# A nanobody against a RelE/ParE family toxin

A tyrosine sits on a helix of the target, a type II toxin-antitoxin system RelE/ParE family toxin from Gordonibacter urolithinfaciens, amid hydrophobic side chains bordered by glutamates. A nanobody directed at this site was mutated stepwise, and each mutant was compared with the best so far, the working design. All structures and binding effects came from computer models, not from measurement.

Target sequence: MPKVIISEEFVEATAEVYSERVFNDLYRLVEMLEALPELGSTELPYAIKKRFGKDCRKIVIAPFDILYRYDKVEDTVYVAALIHQRRVH

Starting nanobody, numbered sequentially rather than by an antibody scheme: QVQLVESGGALVQPGGSLRLSCAASGFTSRPTGVRWYRQAPGKEREWVAGMFVRYGATSYEDSVKGRFTISRDDARNTVYLQMNSLKPEDTAVYYCNVYAGRNYWGQGTQVTVSS

Folding the sequences together gives this model.
């Protein structure tokens, strides 16, 4: 099982989560990354890959994006950020 | 059935210390995440500290960094908030929040910092 490292930025950002359902899904997802570290999409904007690395992955739990990366060599998941989406109408 | 009971709130002088406890009972699974919130009179509830229990990751609201410490005792199934160098602006009702399959809240404990 990979080692999981969670950033302080991610922990702090969870304070913006007021929905019980979304909050529960976030905790469940972080636990799932231990089993499925490559679950997230690699289809990310260049700006995100530049900031967080080309190995950055995204999982969506609306209205949030969870950014993380998986280092296969070190078998380590780095949970980097929780970012609030904006709806496009 | 699941219960969260906060305790340790008191009246204390500025510069003093308190340790808040949040005792959990009736849980069928180990808590994954724990958080402390506070609400002062006439203000919105604000996040104070959080922890992902399994991973040991913590974070604190800026005004309490270096003064407050969140921790957990697995054997006692209890979460703590150690509060040092207390200031009048720390006066609030403090709430424990625990995730263990579901999101649970305690009823709060009053902390009053006054000279």

## CDR1 and CDR2 at the hydrophobic patch

Thr32His with Ala57Trp was predicted to weaken affinity greatly. In the binder, Thr32 had packed on target Tyr27 and Glu31, and Ala57 on target Ile6. The mutant could not be placed reliably; either larger side chain may have crowded the interface.

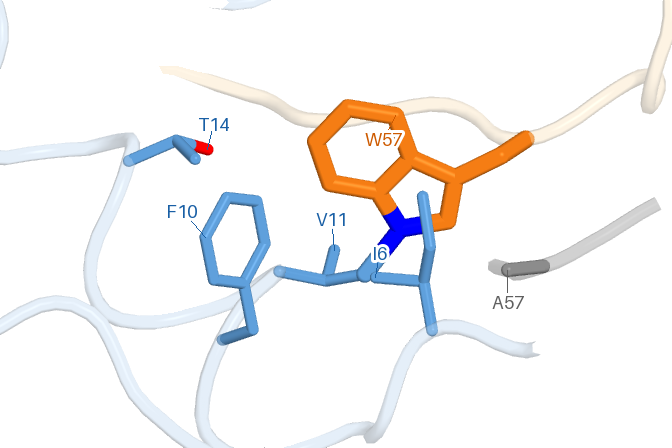
Ala57Trp near target Ile6, Phe10 and Val11, with the old side chain gray, the new one orange and target residues blue. In every panel, a dashed line is a polar contact in that particular model; a bond that most other predictions lack is treated as absent in the text.

Phe52Tyr, in CDR2, greatly strengthened the modelled interface and was adopted. The ring kept its packing on target Ile6, Phe10, Tyr27 and Val30, gave up Val11 and gained a hydrogen bond to Glu31. Binder Tyr55 shifted from target Val30 to Glu31, and binder Asp62 no longer lay near the like-charged target Glu12. Tyrosine probably suited a hydrophobic patch with an acidic rim.

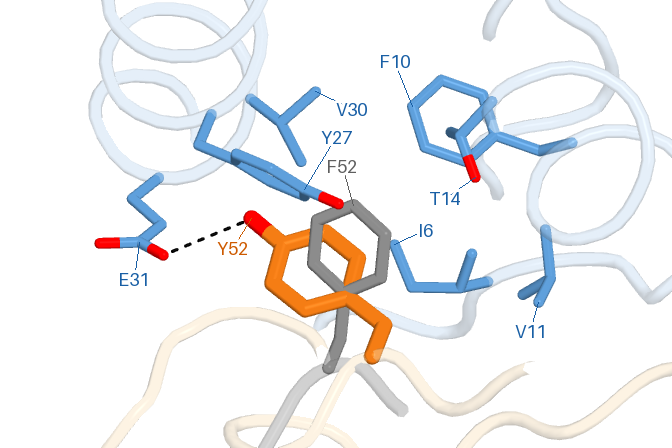
Phe52Tyr among target Ile6, Phe10, Tyr27, Val30 and Glu31.

## Contacts around the patch

The Asn103Trp mutant was expected to bind about as avidly as the working design and was not kept. This CDR3 position retained its backbone hydrogen bond to target Glu20 and added packing on Glu20 and Phe23. Binder Tyr99 and Arg102 lost packing on target Tyr27 and Glu20, respectively, perhaps cancelling the gain.

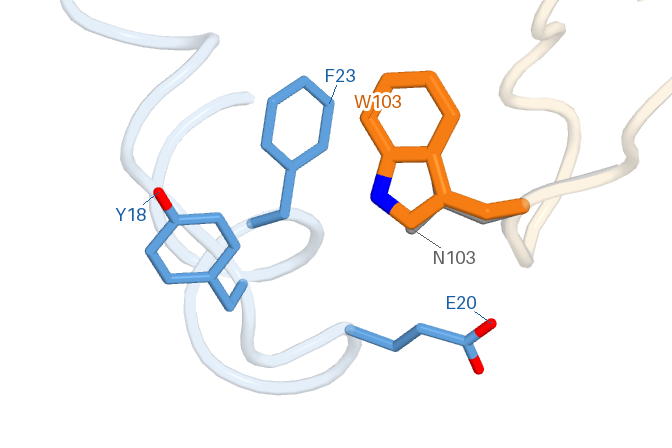
Asn103Trp beside target Glu20 and Phe23.

With Tyr55Asn and Thr58Asp, the predicted hold on the target was far looser. Binder Tyr55 had packed on target Val4, Ile6, Glu31 and Glu34 and hydrogen-bonded to Glu34, while Thr58 only grazed target Glu8 and Val11. No dependable complex emerged. Losing the ring or bringing a negative charge near Glu8 could each have been responsible.

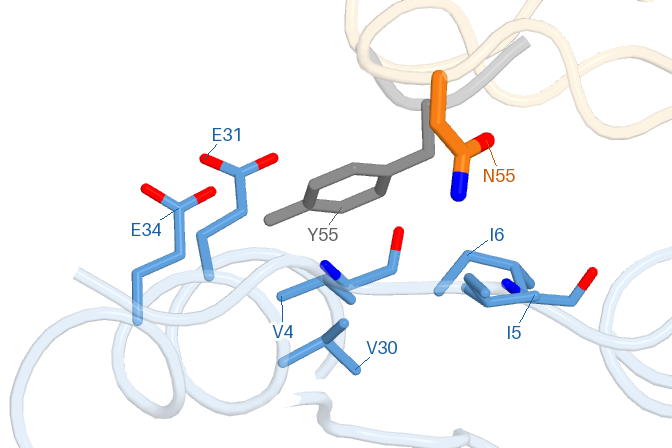
Tyr55Asn laid onto the earlier pose, near target Val4, Ile6, Glu31 and Glu34.

Ser59Tyr lowered predicted affinity sharply. The binder's serine had hydrogen-bonded to the backbone of target Glu8 and packed on Glu8 and Val11. The mutant had no credible binding mode, suggesting that a ring did not fit so close to the helix.

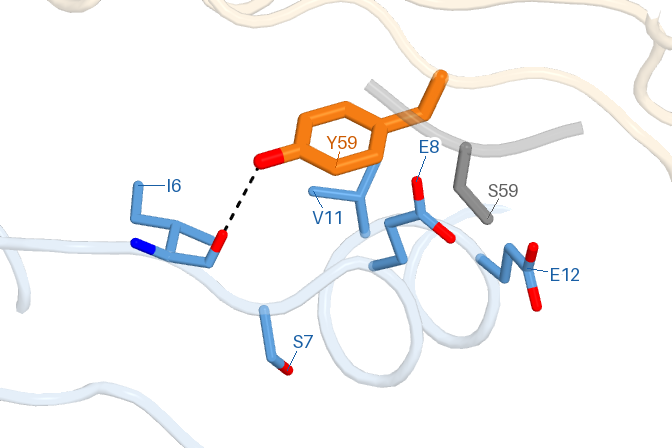
Ser59Tyr beside target Glu8, Val11 and Glu12.

Arg35Thr with Tyr99Val severely weakened the modelled interface, leaving its geometry uncertain. Binder Arg35 had hydrogen-bonded to the backbone of target Thr14 and packed on Phe23. Binder Tyr99 had packed on target Phe23 and Tyr27 and bonded to the Asn24 backbone. The shorter side chains probably lacked that reach, but this pair alone could not show which loss mattered.

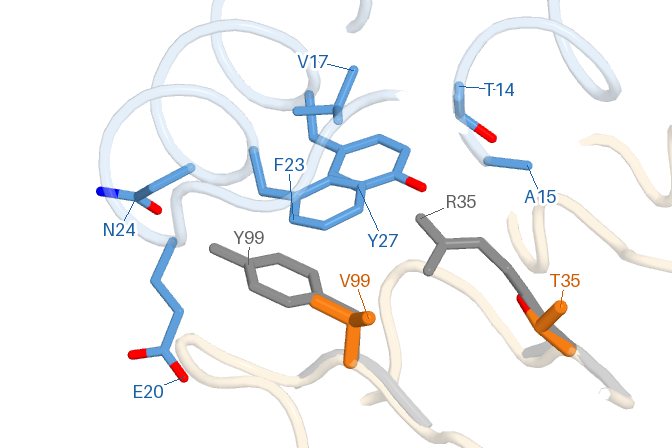
Arg35Thr and Tyr99Val laid onto the earlier pose, near target Thr14, Phe23, Asn24 and Tyr27.

The Thr32Ser mutant was expected to bind more avidly than the working design and replaced it. Both residues packed on target Tyr27, so the contacts did not explain the gain from removing a methyl group in CDR1.

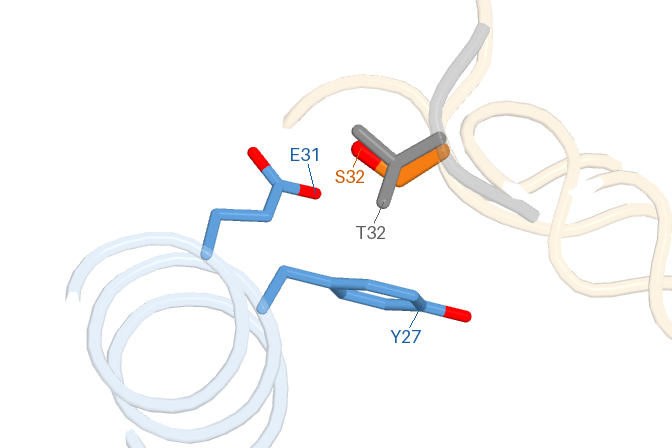
Thr32Ser beside target Tyr27 and Glu31.

## CDR2 positions 52, 58 and 59

Judged against the working design, Tyr52Lys with Ser59Ala had a much looser predicted hold, and no trustworthy pose. The pair removed the binder's ring from the hydrophobic patch and its serine hydroxyl from beside the target Glu8 backbone. Burying a charge or losing a hydrogen bond may each have contributed.

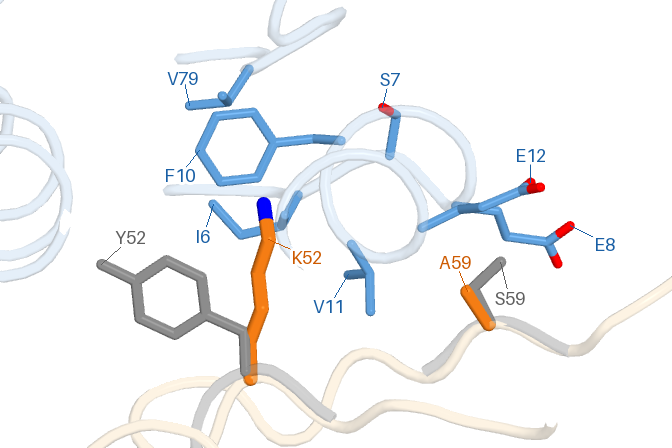
Tyr52Lys and Ser59Ala laid onto the earlier pose, near target Ile6, Glu8, Phe10 and Val11.

Tyr52Arg with Thr58Pro also cut predicted affinity steeply, and the complex could not be modelled with confidence. Arginine might in principle pair with target Glu31, but it was probably a poor substitute for the ring against Ile6, Phe10, Tyr27 and Val30. Proline, at a position with little target contact, could also have distorted the binder's backbone.

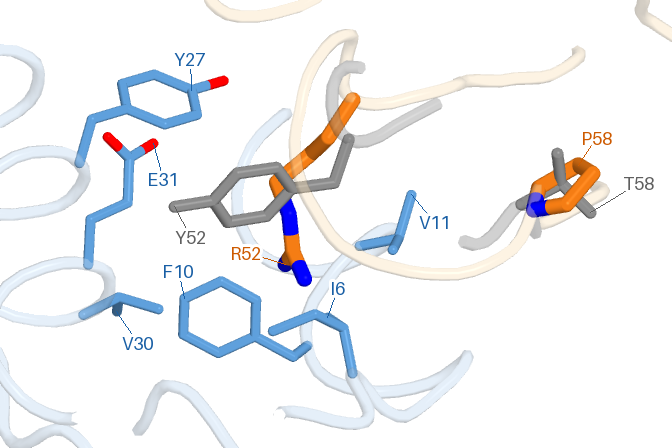
Tyr52Arg and Thr58Pro laid onto the earlier pose, near target Ile6, Phe10, Tyr27, Val30 and Glu31.

## The target helices facing CDR1, CDR2 and CDR3

Tyr99Trp left the modelled interface about as strong as before and was set aside. Tryptophan kept the packing on target Glu20 and Phe23 and reached Ser19, but lost Tyr27 and the tyrosine's hydrogen bonds to Glu20 and Asn24. Binder Gly101 gained a backbone bond to target Asn24, while binder Tyr52 and Tyr55 lost contact with target Glu31. The exchanges apparently balanced.

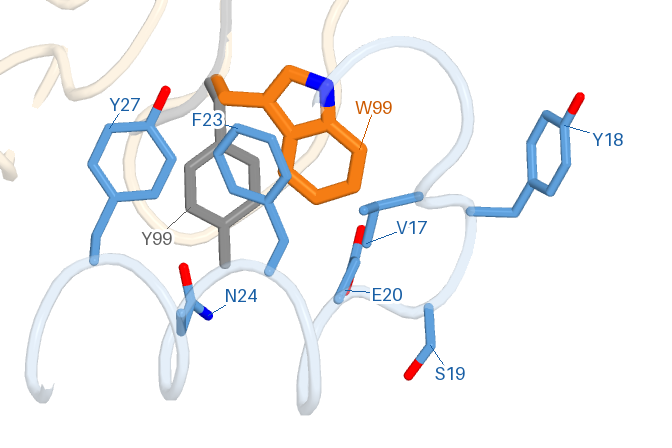
Tyr99Trp near target Ser19, Glu20, Phe23, Asn24 and Tyr27.

The Gly33Phe mutant was expected to bind much as the working design did and was not retained. The glycine had only brushed target Tyr27, whereas the ring packed on Thr14 and Phe23. Binder Arg35 lost its own packing on Phe23, among other shifts, so the ring seemed to replace contact rather than add it.

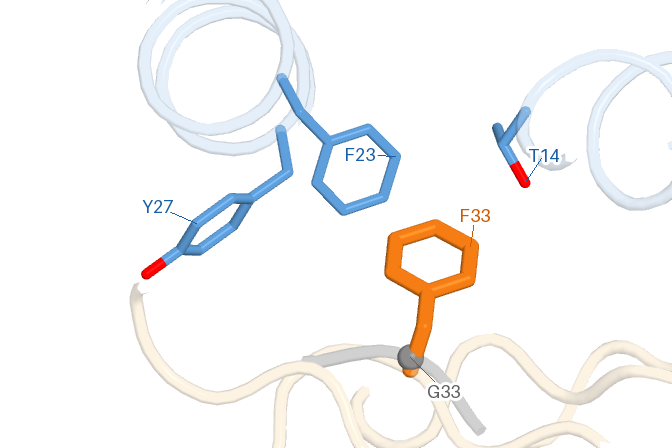
Gly33Phe near target Thr14, Phe23 and Tyr27.

Ser32Ile with Tyr55Asn gave a far looser predicted hold and no reliable placement. Isoleucine added bulk where the binder's serine had met target Tyr27, and asparagine again removed the ring spanning target Val4, Ile6, Glu31 and Glu34. Two poor results cast suspicion on Tyr55Asn, although it was never tested alone.

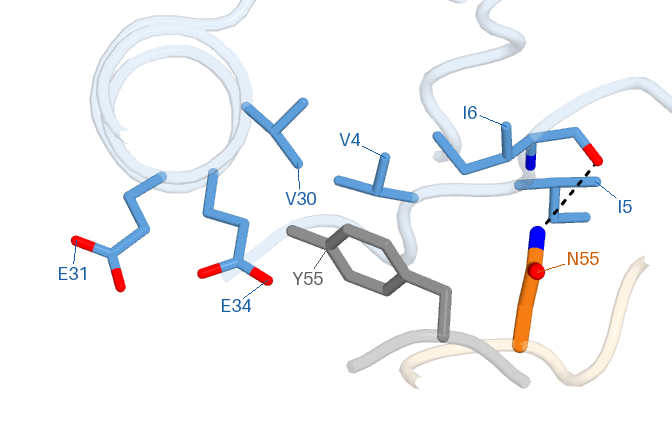
Tyr55Asn near target Val4, Ile6, Glu31 and Glu34.

Gly50Lys greatly reduced predicted affinity. This CDR2 glycine had made only glancing contact with target Val11, and the mutant found no convincing pose. A long, charged side chain probably had no room there, despite the nearby target glutamates.

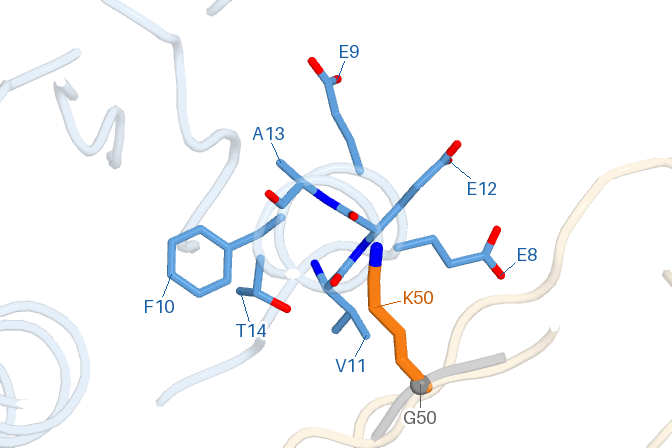
Gly50Lys laid onto the earlier pose, near target Glu8, Val11 and Glu12.

Gly33Lys weakened the modelled interface drastically, with the binder's position left unresolved. Since phenylalanine had been tolerated here, size alone was an unlikely cause. More plausibly, the charge was ill suited to the space by target Thr14, Phe23 and Tyr27.

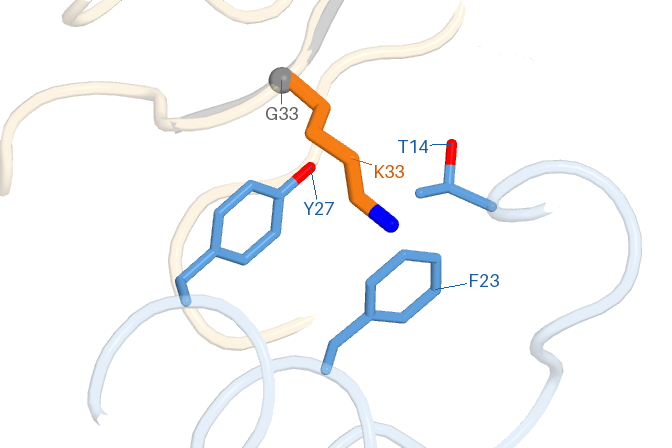
Gly33Lys laid onto the earlier pose, near target Thr14, Phe23 and Tyr27.

The Pro31Phe and Tyr99Val mutant was expected to bind more avidly and became the working design. Binder position 31 had no steady target contact before or after. Val99 kept the packing on target Phe23 and Tyr27 without the tyrosine's contacts to Glu20 and Asn24. Binder Arg54 and Lys65 gained salt bridges to target Glu31 and Glu8, respectively, while binder Tyr52 lost its hydrogen bond to Glu31. Neither mutation could be credited alone, but the tolerance of valine here pointed to Arg35Thr as the likelier liability in the earlier pair.

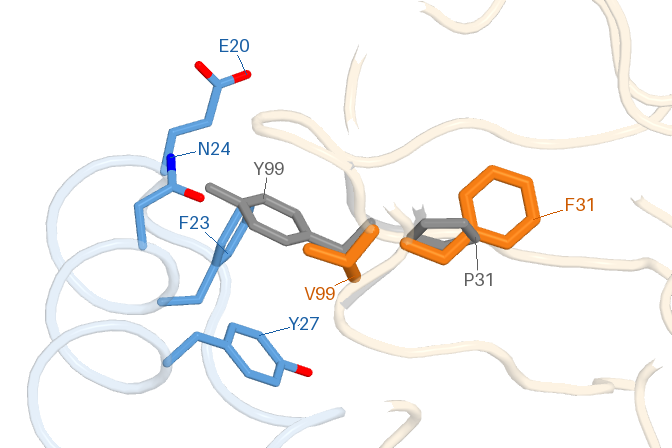
Pro31Phe and Tyr99Val, with target Glu20, Phe23, Asn24 and Tyr27.

Judged against this working design, the Arg54Phe variant's predicted hold was far looser. The CDR2 arginine had formed salt bridges with target Glu31 and Glu34; phenylalanine packed on Tyr27 and Val30 instead. Binder Tyr55 lost its packing on target Glu34, and binder Lys65 its bridge to target Glu8. New hydrophobic contacts and hydrogen bonds elsewhere apparently could not replace the charge pairing.

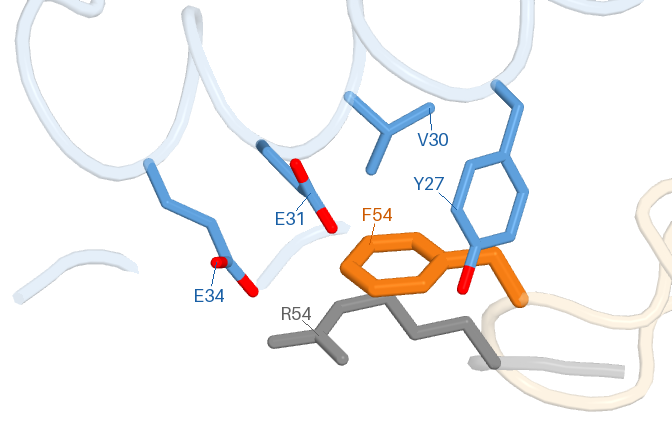
Arg54Phe near target Tyr27, Val30, Glu31 and Glu34.

## The complete interface

The best design carried Pro31Phe, Thr32Ser, Phe52Tyr and Tyr99Val. It had a confidently modelled interface and was predicted to bind far better than the starting nanobody.

Final sequence: QVQLVESGGALVQPGGSLRLSCAASGFTSRFSGVRWYRQAPGKEREWVAGMYVRYGATSYEDSVKGRFTISRDDARNTVYLQMNSLKPEDTAVYYCNVVAGRNYWGQGTQVTVSS

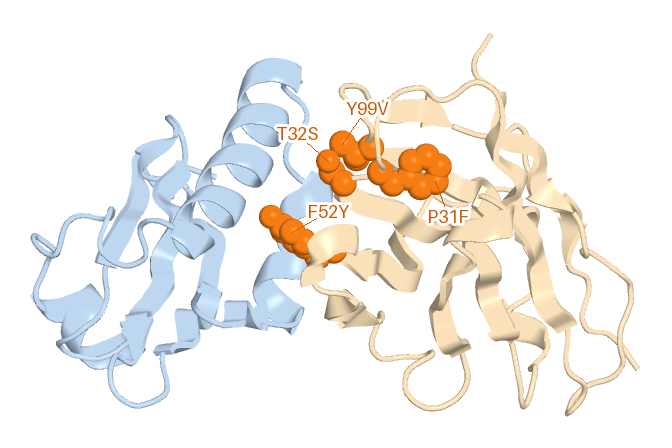
The final complex, with the target pale blue, the binder pale orange and side chains that differ from the start as orange spheres.

The predictions favored an aromatic core with polar partners at its rim. Tyrosine at binder position 52 covered target Ile6, Phe10, Tyr27 and Val30, although its hydrogen bond to Glu31 proved dispensable. Binder Arg54 supplied positive charge for target Glu31 and Glu34. Tyr55, against target Val4, Ile6 and Glu34, and Arg35, reaching the target Thr14 backbone, also appeared worth preserving, on the weaker evidence of paired mutations.

Small residues were favored at close approaches: serine at binder positions 32 and 59, glycine at 50 and possibly alanine at 57. Position 99 accepted valine (alongside Phe31), tyrosine or tryptophan against target Phe23, and added aromatic bulk at 33, 99 or 103 brought no clear gain. The models argued against lysine at 33 or 50, a ring at 59, phenylalanine in place of Arg54 and, less certainly, a positive charge at 52.